User: What chemical problem does this site pose for a binder?

Advisor: The target, methylated-DNA--protein-cysteine methyltransferase from Actinomycetes, presents charged and greasy groups side by side on helices and loops. A binder has to cover the nonpolar surface without stranding the nearby charges away from water. All structures and outcomes here are computed, and none is an experimental measurement.

User: The target sequence is MVIAKVETPFGALGIATSARGVVEVNLLGPVLDDDPSAADPEAQAVAELAAQQFREYFAGQRREFALPLDCDVFTQDSFRARALTALRDVPYGQVVTYGELAEMAGSPRAARAAGSACATNPLGILIPCHRVVPASGGAGSFGAYAGGREMKRWLLELEGWPPANL

The starting design, a 71-residue minibinder, is MRIRFEGLSPEERREVAAFIRRFAREADEVKVRRRLGPRGPVLMFYFYRRGRIPDVQWIELREVRRFLRRL

This is the structural model for those sequences.
Amino acid sequence: MVIAKVETPFGALGIATSARGVVEVNLLGPVLDDDPSAADPEAQAVAELAAQQFREYFAGQRREFALPLDCDVFTQDSFRARALTALRDVPYGQVVTYGELAEMAGSPRAARAAGSACATNPLGILIPCHRVVPASGGAGSFGAYAGGREMKRWLLELEGWPPANL
Amino acid sequence: MRIRFEGLSPEERREVAAFIRRFAREADEVKVRRRLGPRGPVLMFYFYRRGRIPDVQWIELREVRRFLRRL
């Protein structure tokens, strides 16, 4: 497994990769579990591609990621798997409420479970849980985020949400 | 097929209904929710089929209009 670091205004994030794809994105700073044993060239290539795409995203130059994923969160028959799968379809610059995500996942009354799915997201930004907000409607209320509220606000502003001058 | 609209004007409803009839014939019900986007209105389509999780797609209104004009 290879780990790439990408600098952000909020510190470095960590991207763990295998030969098959991105395994994990850690929003909370440097990854301490590093396995430098025999660098797998395929895992290293995925790591370099992911780092490049994340740098482009943070620079405002990329709106979609084209990366292989090696994460088993999508293979389980569970609401969490359905919610995280549906969340991948929320476009850059758009948001949904937790209730809307629950509806997209086939259980429209399960907003609290949708929040739990977001809180346990293993692939931050690639599964865009920053695009999920409370229904409360308070201006500037973006809700909680694993990378912190200020990072969530910054990501949404980077993506152009809310749209200017409505 | 039943079509439900949320937040669309009568003109938008007519356009989107025409689009649905031509391009989304397999659903039992379609719900369309209007959203704002950085390049204008975006439509959130929910395609419900019996016993399945809804298929949800996001299409800009200008793309709907572009497809309709090609007919």
């Amino acid at each position: 497994m290879v780990i790439a670091k990408v600098e952000t205004p909020f510190g470095a994030l960590g991207i763990a990769t295998s030969a098959r794809g991105v395994v994990e994105v850690n929003l909370l700073g440097p990854v301490l579990d590093d396995d430098p044993s025999a660098a797998d060239p395929e895992a290293q290539a995925v790591a370099e591609l992911a780092a490049q795409q994340f740098r482009e995203y943070f620079a405002g130059q990329r709106r979609e990621f084209a990366l292989p994923l090696d994460c088993d969160v999508f293979t389980q028959d569970s609401f969490r798997a359905r919610a995280l799968t549906a969340l991948r379809d929320v476009p850059y610059g758009q948001v949904v409420t937790y209730g809307e995500l629950a509806e997209m996942a086939g259980s429209p009354r399960a907003a609290r479970a949708a929040g739990s799915a977001c809180a346990t997201n293993p692939l931050g930004i690639l599964i865009p849980c920053h695009r999920v907000v409370p229904a409360s409607g308070g201006a500037g209320s973006f809700g909680a985020y694993a990378g912190g509220r200020e990072m969530k606000r910054w990501l949404l502003e980077l993506e152009g949400w809310p749209p200017a001058n409505l | 097929m039943r079509i439900r609209f949320e937040g669309l004007s009568p003109e938008e409803r007519r356009e989107v209904a025409a689009f649905i009839r031509r391009f989304a014939r397999e659903a039992d019900e379609v719900k369309v929710r209007r959203r704002l986007g950085p390049r204008g209105p975006v439509l959130m389509f929910y395609f419900y089929r019996r016993g399945r999780i809804p298929d949800v797609q996001w299409i800009e209104l200008r793309e709907v209009r572009r497809f309709l004009r090609r007919l």

How do they meet?

Advisor: The binder lays a sheet against the target. On its second strand, K31, R33 and R35 form salt bridges with the target's acidic pair, E100 and E103. On the third, M44 rests on target M104, while Y46 and Y48 meet E103. On the fourth, V56 touches M104 and W58 lies over the target loop around P91. Each new design is compared with the template, meaning the best design so far.

User: What do L36I and Y48E do together?

Advisor: The pair is predicted to be tolerated, with no real change, so the template stays. In its binder loop, I36 keeps leucine's backbone hydrogen bond to target Q94 and its packing on P163. E48 gives up tyrosine's hydrogen bond to target E103 and finds no lasting partner, which suggests that bond is dispensable here. Binder Y46 also gains contact with target M104, while binder R33 stops packing on E100.

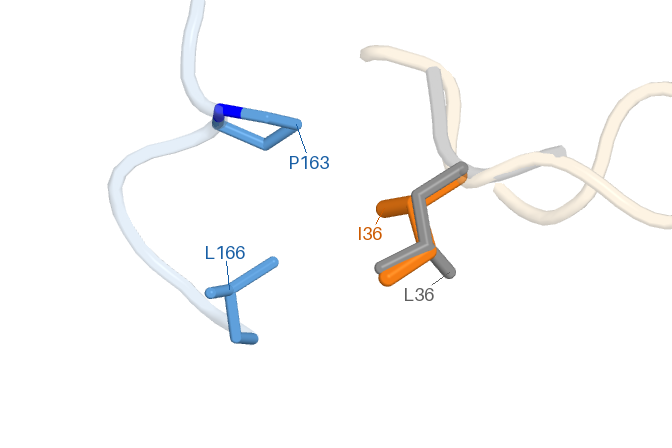
Binder swap L36I near target P163 and L166, with the old side chain gray, the new one orange and target residues blue. Only one of the repeated predictions is pictured each time, with dashes for its possible hydrogen bonds; the text counts only contacts that most of the models share.

User: What about W58T?

Advisor: It is predicted to diminish binding sharply. Tryptophan donates a hydrogen bond to the backbone of target D89 and spreads across V90, P91, Q94 and V96. With threonine, the binder has no reliable placement, probably because so small a side chain cannot cover that surface. W58 stays.

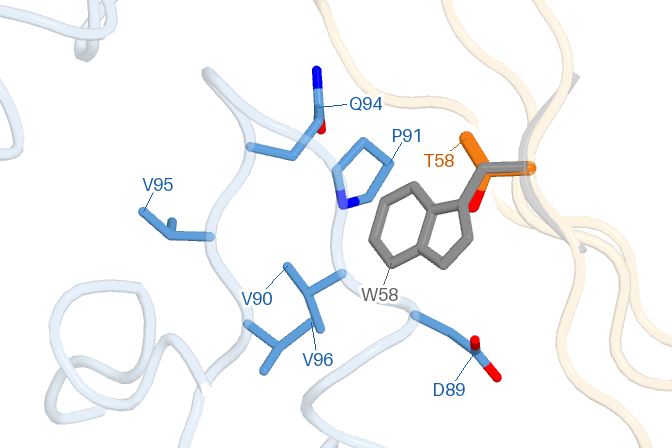
W58T laid onto the template's pose, by target D89, V90, P91, Q94 and V96.

User: And R35F, on the second strand?

Advisor: This swap is predicted to be very damaging and is dropped. Arginine pairs with target E100, whereas phenylalanine offers a carboxylate neither positive charge nor a hydrogen-bond donor. That mismatch may be why the complex becomes uncertain.

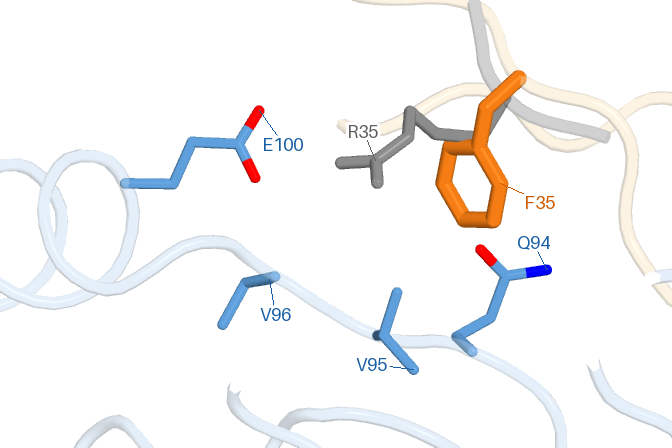
R35F overlaid on the template's pose, near target Q94, V95, V96 and E100.

User: How does L36M fare?

Advisor: Predicted binding is essentially unchanged, and the template keeps leucine. Methionine preserves the backbone bond to target Q94 and the contact with P163, and it also reaches L166. The extra nonpolar contact brings no evident gain.

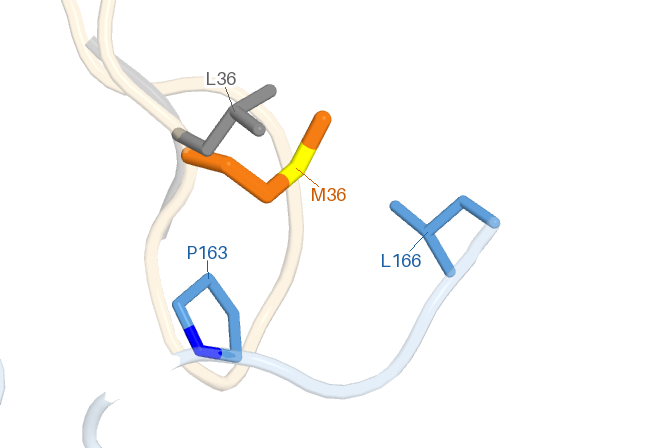
L36M beside target P163 and L166.

User: What happens with W58V?

Advisor: Valine is predicted to diminish binding, so it is not kept. The tryptophan's contacts along the target's D89 to V96 stretch give way to an unsettled arrangement. Valine is hydrophobic and suits a strand, but like threonine it is short, so reach and breadth seem to matter.

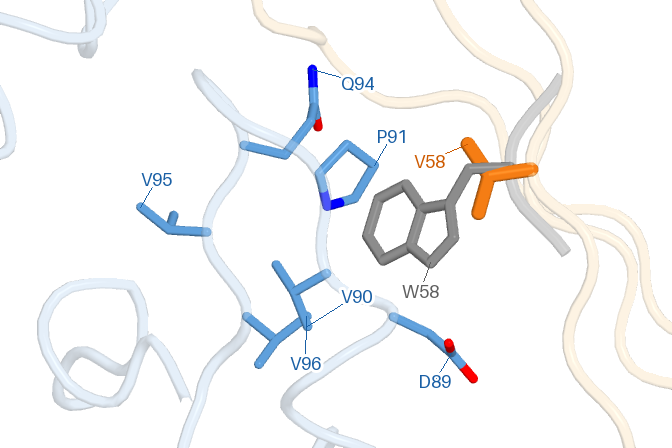
W58V placed on the template's pose, facing target D89, V90, P91, Q94 and V96.

User: And R35A?

Advisor: It is predicted to diminish binding greatly, and R35 remains. Alanine cannot make the salt bridge to target E100, and no dependable binding mode emerges. Since a small side chain and a bulky one both fare badly, the missing arginine chemistry is a likelier cause than crowding.

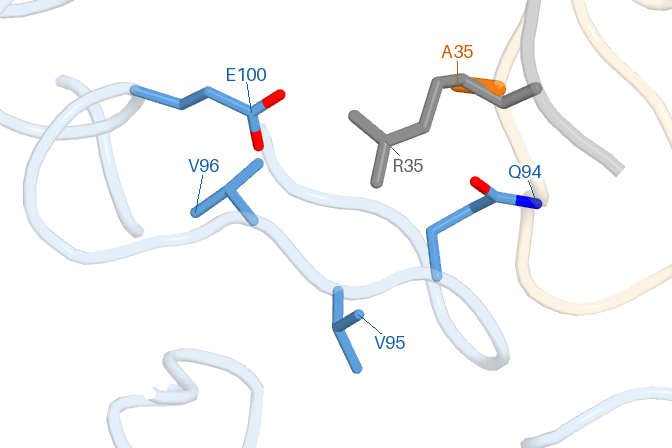
R35A superimposed on the template's pose, near target Q94, V95, V96 and E100.

User: What does R33K do on the same strand?

Advisor: It is predicted to boost binding and becomes the template. Arginine packs on target E100 and bridges to both E100 and E103, while lysine keeps just the E100 salt bridge. Positive charge still faces the acidic helix, but the contacts do not explain the gain.

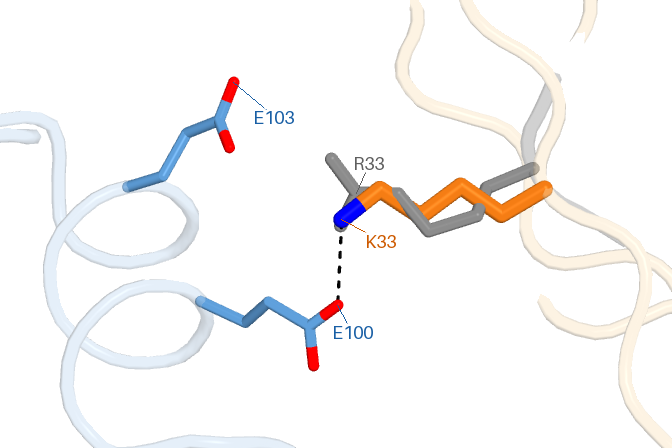
R33K next to target E100 and E103.

User: What about P54L, in the loop before the fourth strand?

Advisor: Leucine is predicted to be damaging, so proline stays. P54 only grazes target E103, M104 and G106, yet the design with leucine cannot be placed with confidence. Proline restricts the backbone and may hold this loop in shape, or a larger residue may simply not fit.

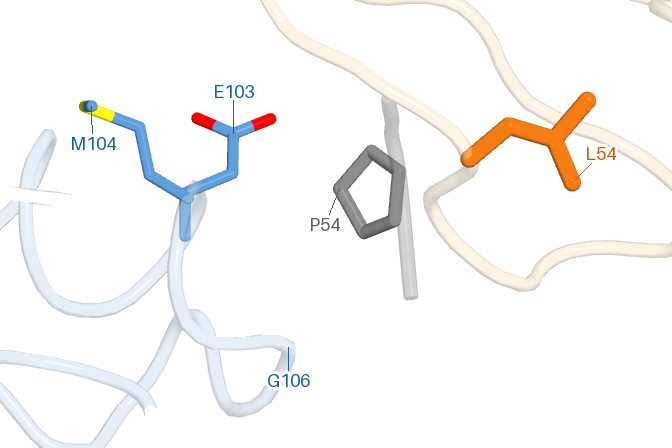
P54L near target E103, M104 and G106.

User: And L36G?

Advisor: This one is predicted to be advantageous, and G36 joins K33 in the template. Glycine loses the packing on target P163 but keeps the backbone bond to Q94, and binder V42 now packs against Q94 as well. Leucine, isoleucine and methionine all perform alike here, so glycine's flexibility or small size may let the loop settle more comfortably.

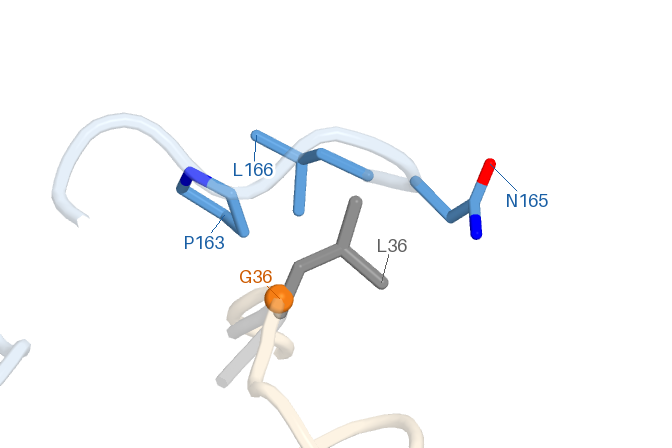
L36G beside target P163, N165 and L166.

User: How do R35Q and Y48N fare together?

Advisor: The combination is predicted to diminish binding and is set aside. In this template, R35 both bonds to the backbone of target V95 and bridges to E100; neutral glutamine retains only the backbone bond. N48 loses the hydrogen bond to target E103. Binder E6 also ends up near E100, like charge against like, while binder R39 leaves a similar encounter with target R63. The lost salt bridge fits the other results at position 35, but neither swap is isolated.

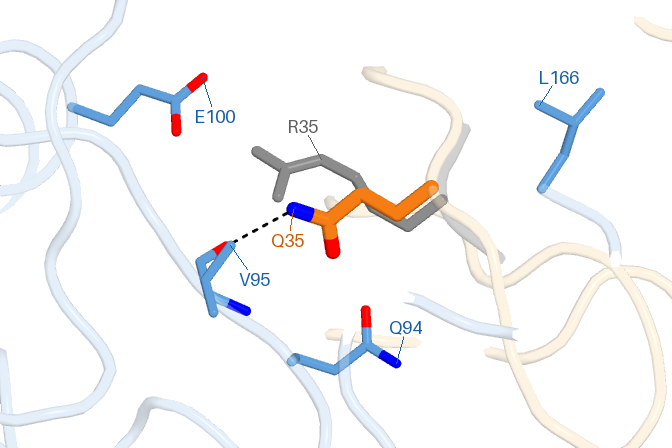
R35Q near target Q94, V95, E100 and L166.

User: What about M44W, on the third strand?

Advisor: A large drop in binding is predicted, and the template is unchanged. Methionine lies against target M104, but with tryptophan there is no trustworthy fit. The rigid double ring may be too large for the space between the sheet and the target.

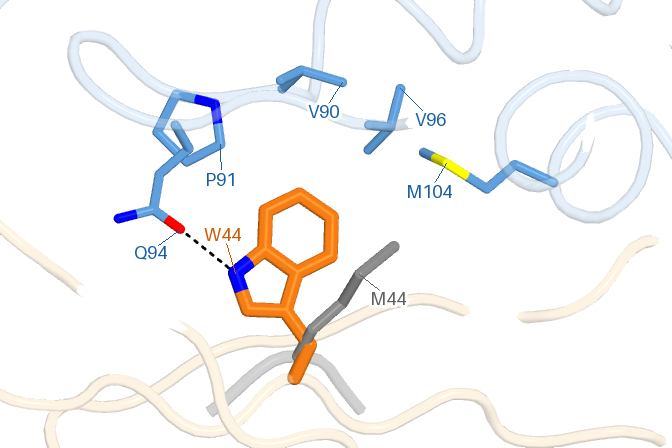
M44W among target V90, P91, Q94, V96 and M104.

User: And M44I with W58P?

Advisor: Together they are predicted to be severely damaging, and neither is kept. In the template, M44 touches target M104, and W58 covers D89, V90, P91, Q94 and M104. After the swaps, the binder's position is unclear. Proline removes the ring system and a backbone NH that a strand can use for pairing, so it is a plausible culprit, though isoleucine may contribute.

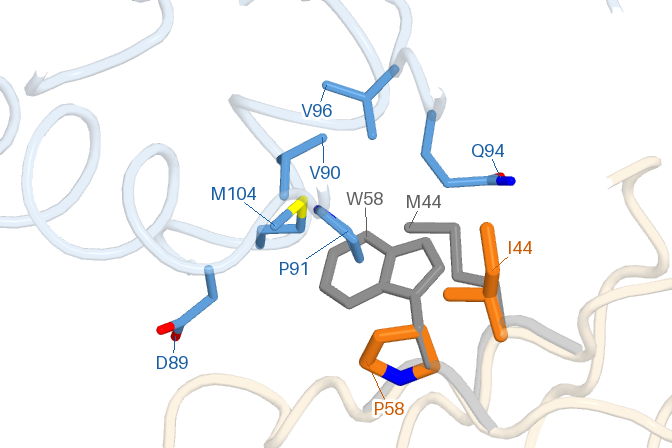
W58P and M44I laid onto the template's pose, by target D89, V90, P91, Q94, V96 and M104.

User: What does Y46F do?

Advisor: Phenylalanine is predicted to boost binding and is carried forward with K33 and G36. The ring on the third strand packs on target E103 just as tyrosine's does, while binder M44 draws back from M104. Tyrosine's hydroxyl makes no evident bond to the target, so removing it may spare the cost of taking a polar group out of water.

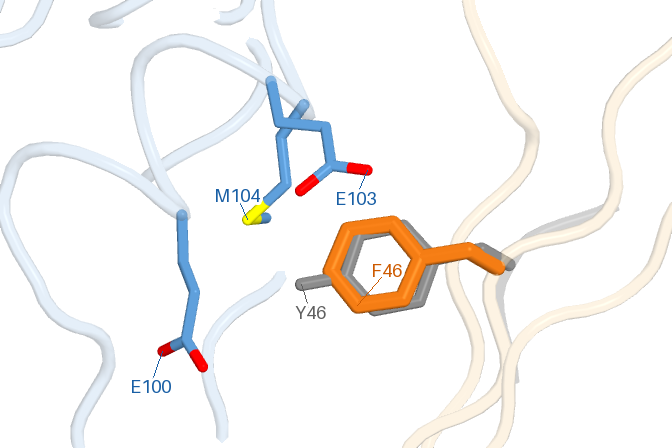
Y46F near target E100, E103 and M104.

User: What about M44I alone?

Advisor: It is predicted to be damaging, so M44 stays. Methionine now just brushes target V96 and M104, and isoleucine makes no consistent contact, although binder F46 picks up M104. Shorter and branched near the backbone, isoleucine may have the wrong shape to reach this patch.

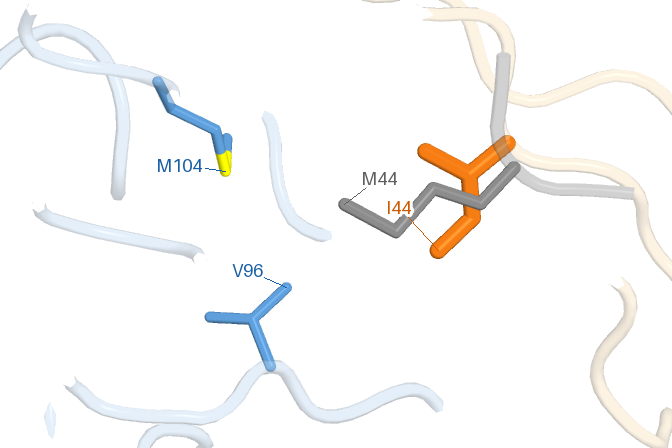
M44I facing target V96 and M104.

User: And R35F with F46D?

Advisor: This design is predicted to diminish binding steeply and is discarded. It removes the salt bridge to target E100 and the ring against E103, leaving no well-defined complex. Aspartate would bring negative charge to an acidic surface, but R35F is already very damaging alone in an earlier template, so the share due to F46D is unknown.

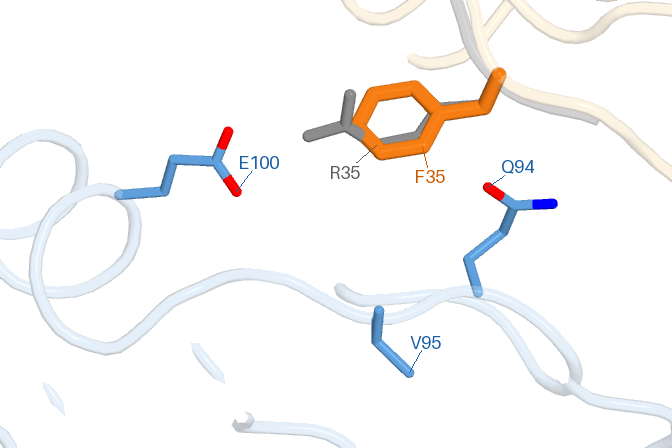
R35F overlaid on the template's pose, near target Q94, V95 and E100.

User: How does P41D fare, in the loop before the third strand?

Advisor: The swap is predicted to diminish binding, and proline is retained. P41 makes a glancing contact with target L166, and aspartate holds on to nothing. So faint a contact hardly explains the result; losing proline's constraint on the loop may matter more.

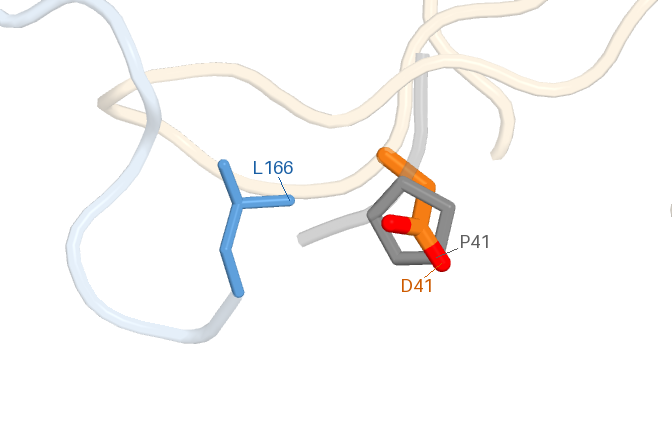
P41D beside target L166.

User: And I53D, another loop swap?

Advisor: It is predicted to be damaging, which leaves the template as it is. Isoleucine packs against target R82, A105 and G106. Aspartate only skims those residues and M104, with no salt bridge to R82, while binder W58 gains contact with V96. Nonpolar packing appears to be worth more here than an opposite charge near the arginine.

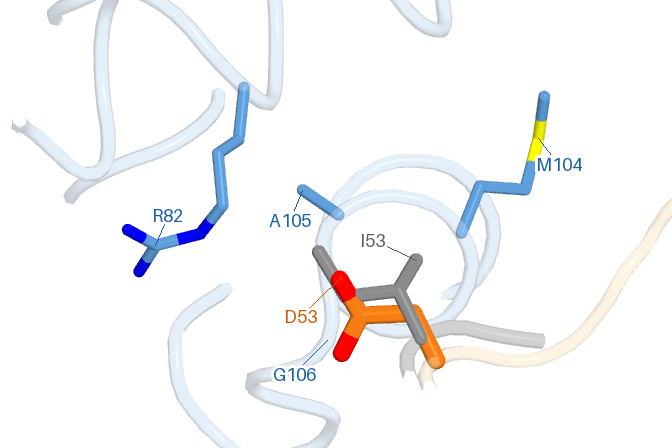
I53D near target R82, M104, A105 and G106.

User: What do M44F and Y48W do together?

Advisor: They are predicted to be advantageous, and both enter the template. F44 packs on target V96, which methionine only brushes, and W48 trades tyrosine's hydrogen bond for packing on E103. Binder F46 and P54 settle onto target M104, and binder R52 bonds to the backbone of G106. Meanwhile, binder V42 leaves target Q94, and binder I53 leaves A105 and G106. A single ring at position 44 may supply reach without tryptophan's bulk, but the gain cannot be assigned to either swap.

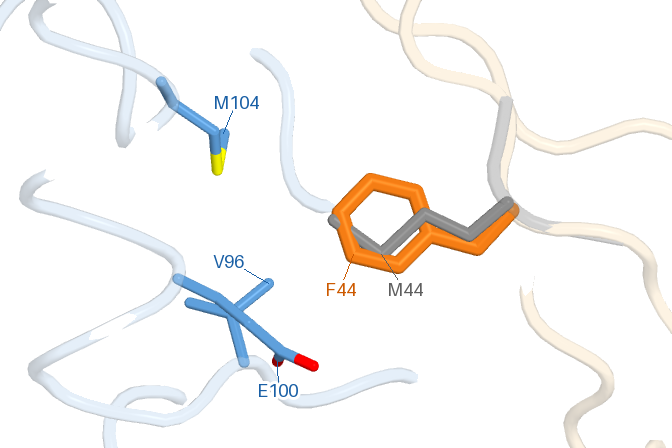
M44F near target V96, E100 and M104.

User: And P54F?

Advisor: Phenylalanine is predicted to be highly damaging and is not adopted. Proline now rests on target M104, and replacing it leaves the binder without a convincing position. As with leucine, lost loop rigidity or added bulk could be responsible.

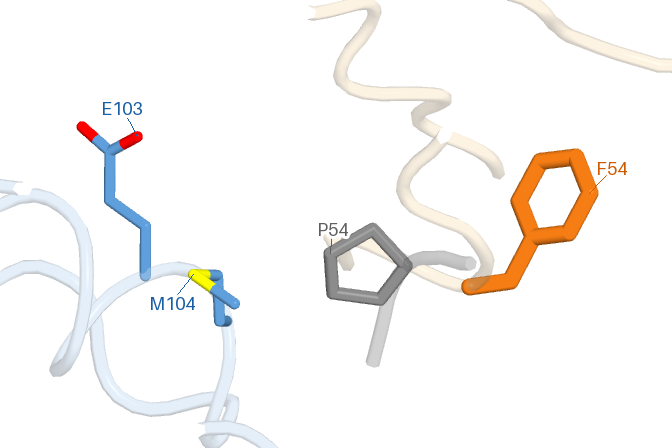
P54F by target E103 and M104.

User: Which design comes out best overall?

Advisor: The one carrying R33K, L36G, M44F, Y46F and Y48W. It is predicted to bind far better than the start, and its interface is modelled with confidence.

Its sequence is MRIRFEGLSPEERREVAAFIRRFAREADEVKVKRRGGPRGPVLFFFFWRRGRIPDVQWIELREVRRFLRRL

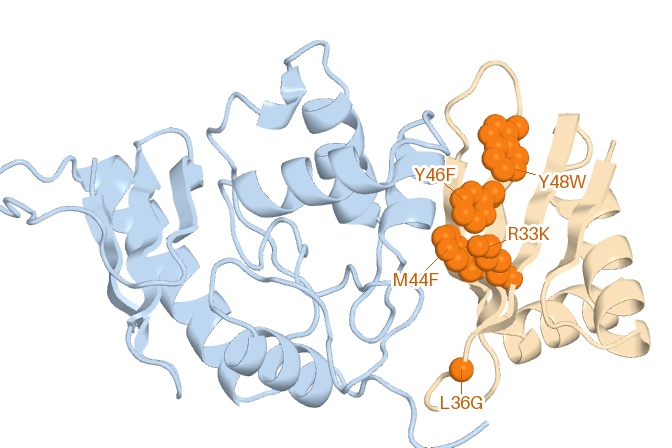
The whole final complex, with the target pale blue, the binder pale orange and side chains that differ from the start as orange spheres.

User: So what does this target want from a binder?

Advisor: The predictions favor positive charge facing its acidic helix, with aromatic packing alongside. Binder R35 and K33 pair with target E100, and binder K31 with E103, though K31 is never varied. Binder W58 supplies a broad ring system over target D89, V90, P91, Q94 and V96. On the third strand, F44 covers target V96, F46 covers E103 and M104, and W48 lies against E103, with F44 and W48 supported only as a pair. In the binder's loops, the predictions favor glycine at 36, whose backbone bonds to target Q94, proline at 41 and 54, and nonpolar isoleucine at 53.

They argue against removing the charge at binder position 35, shrinking 58, putting tryptophan or isoleucine at 44, placing aspartate at 41 or 53, and replacing proline 54 with a bulky residue.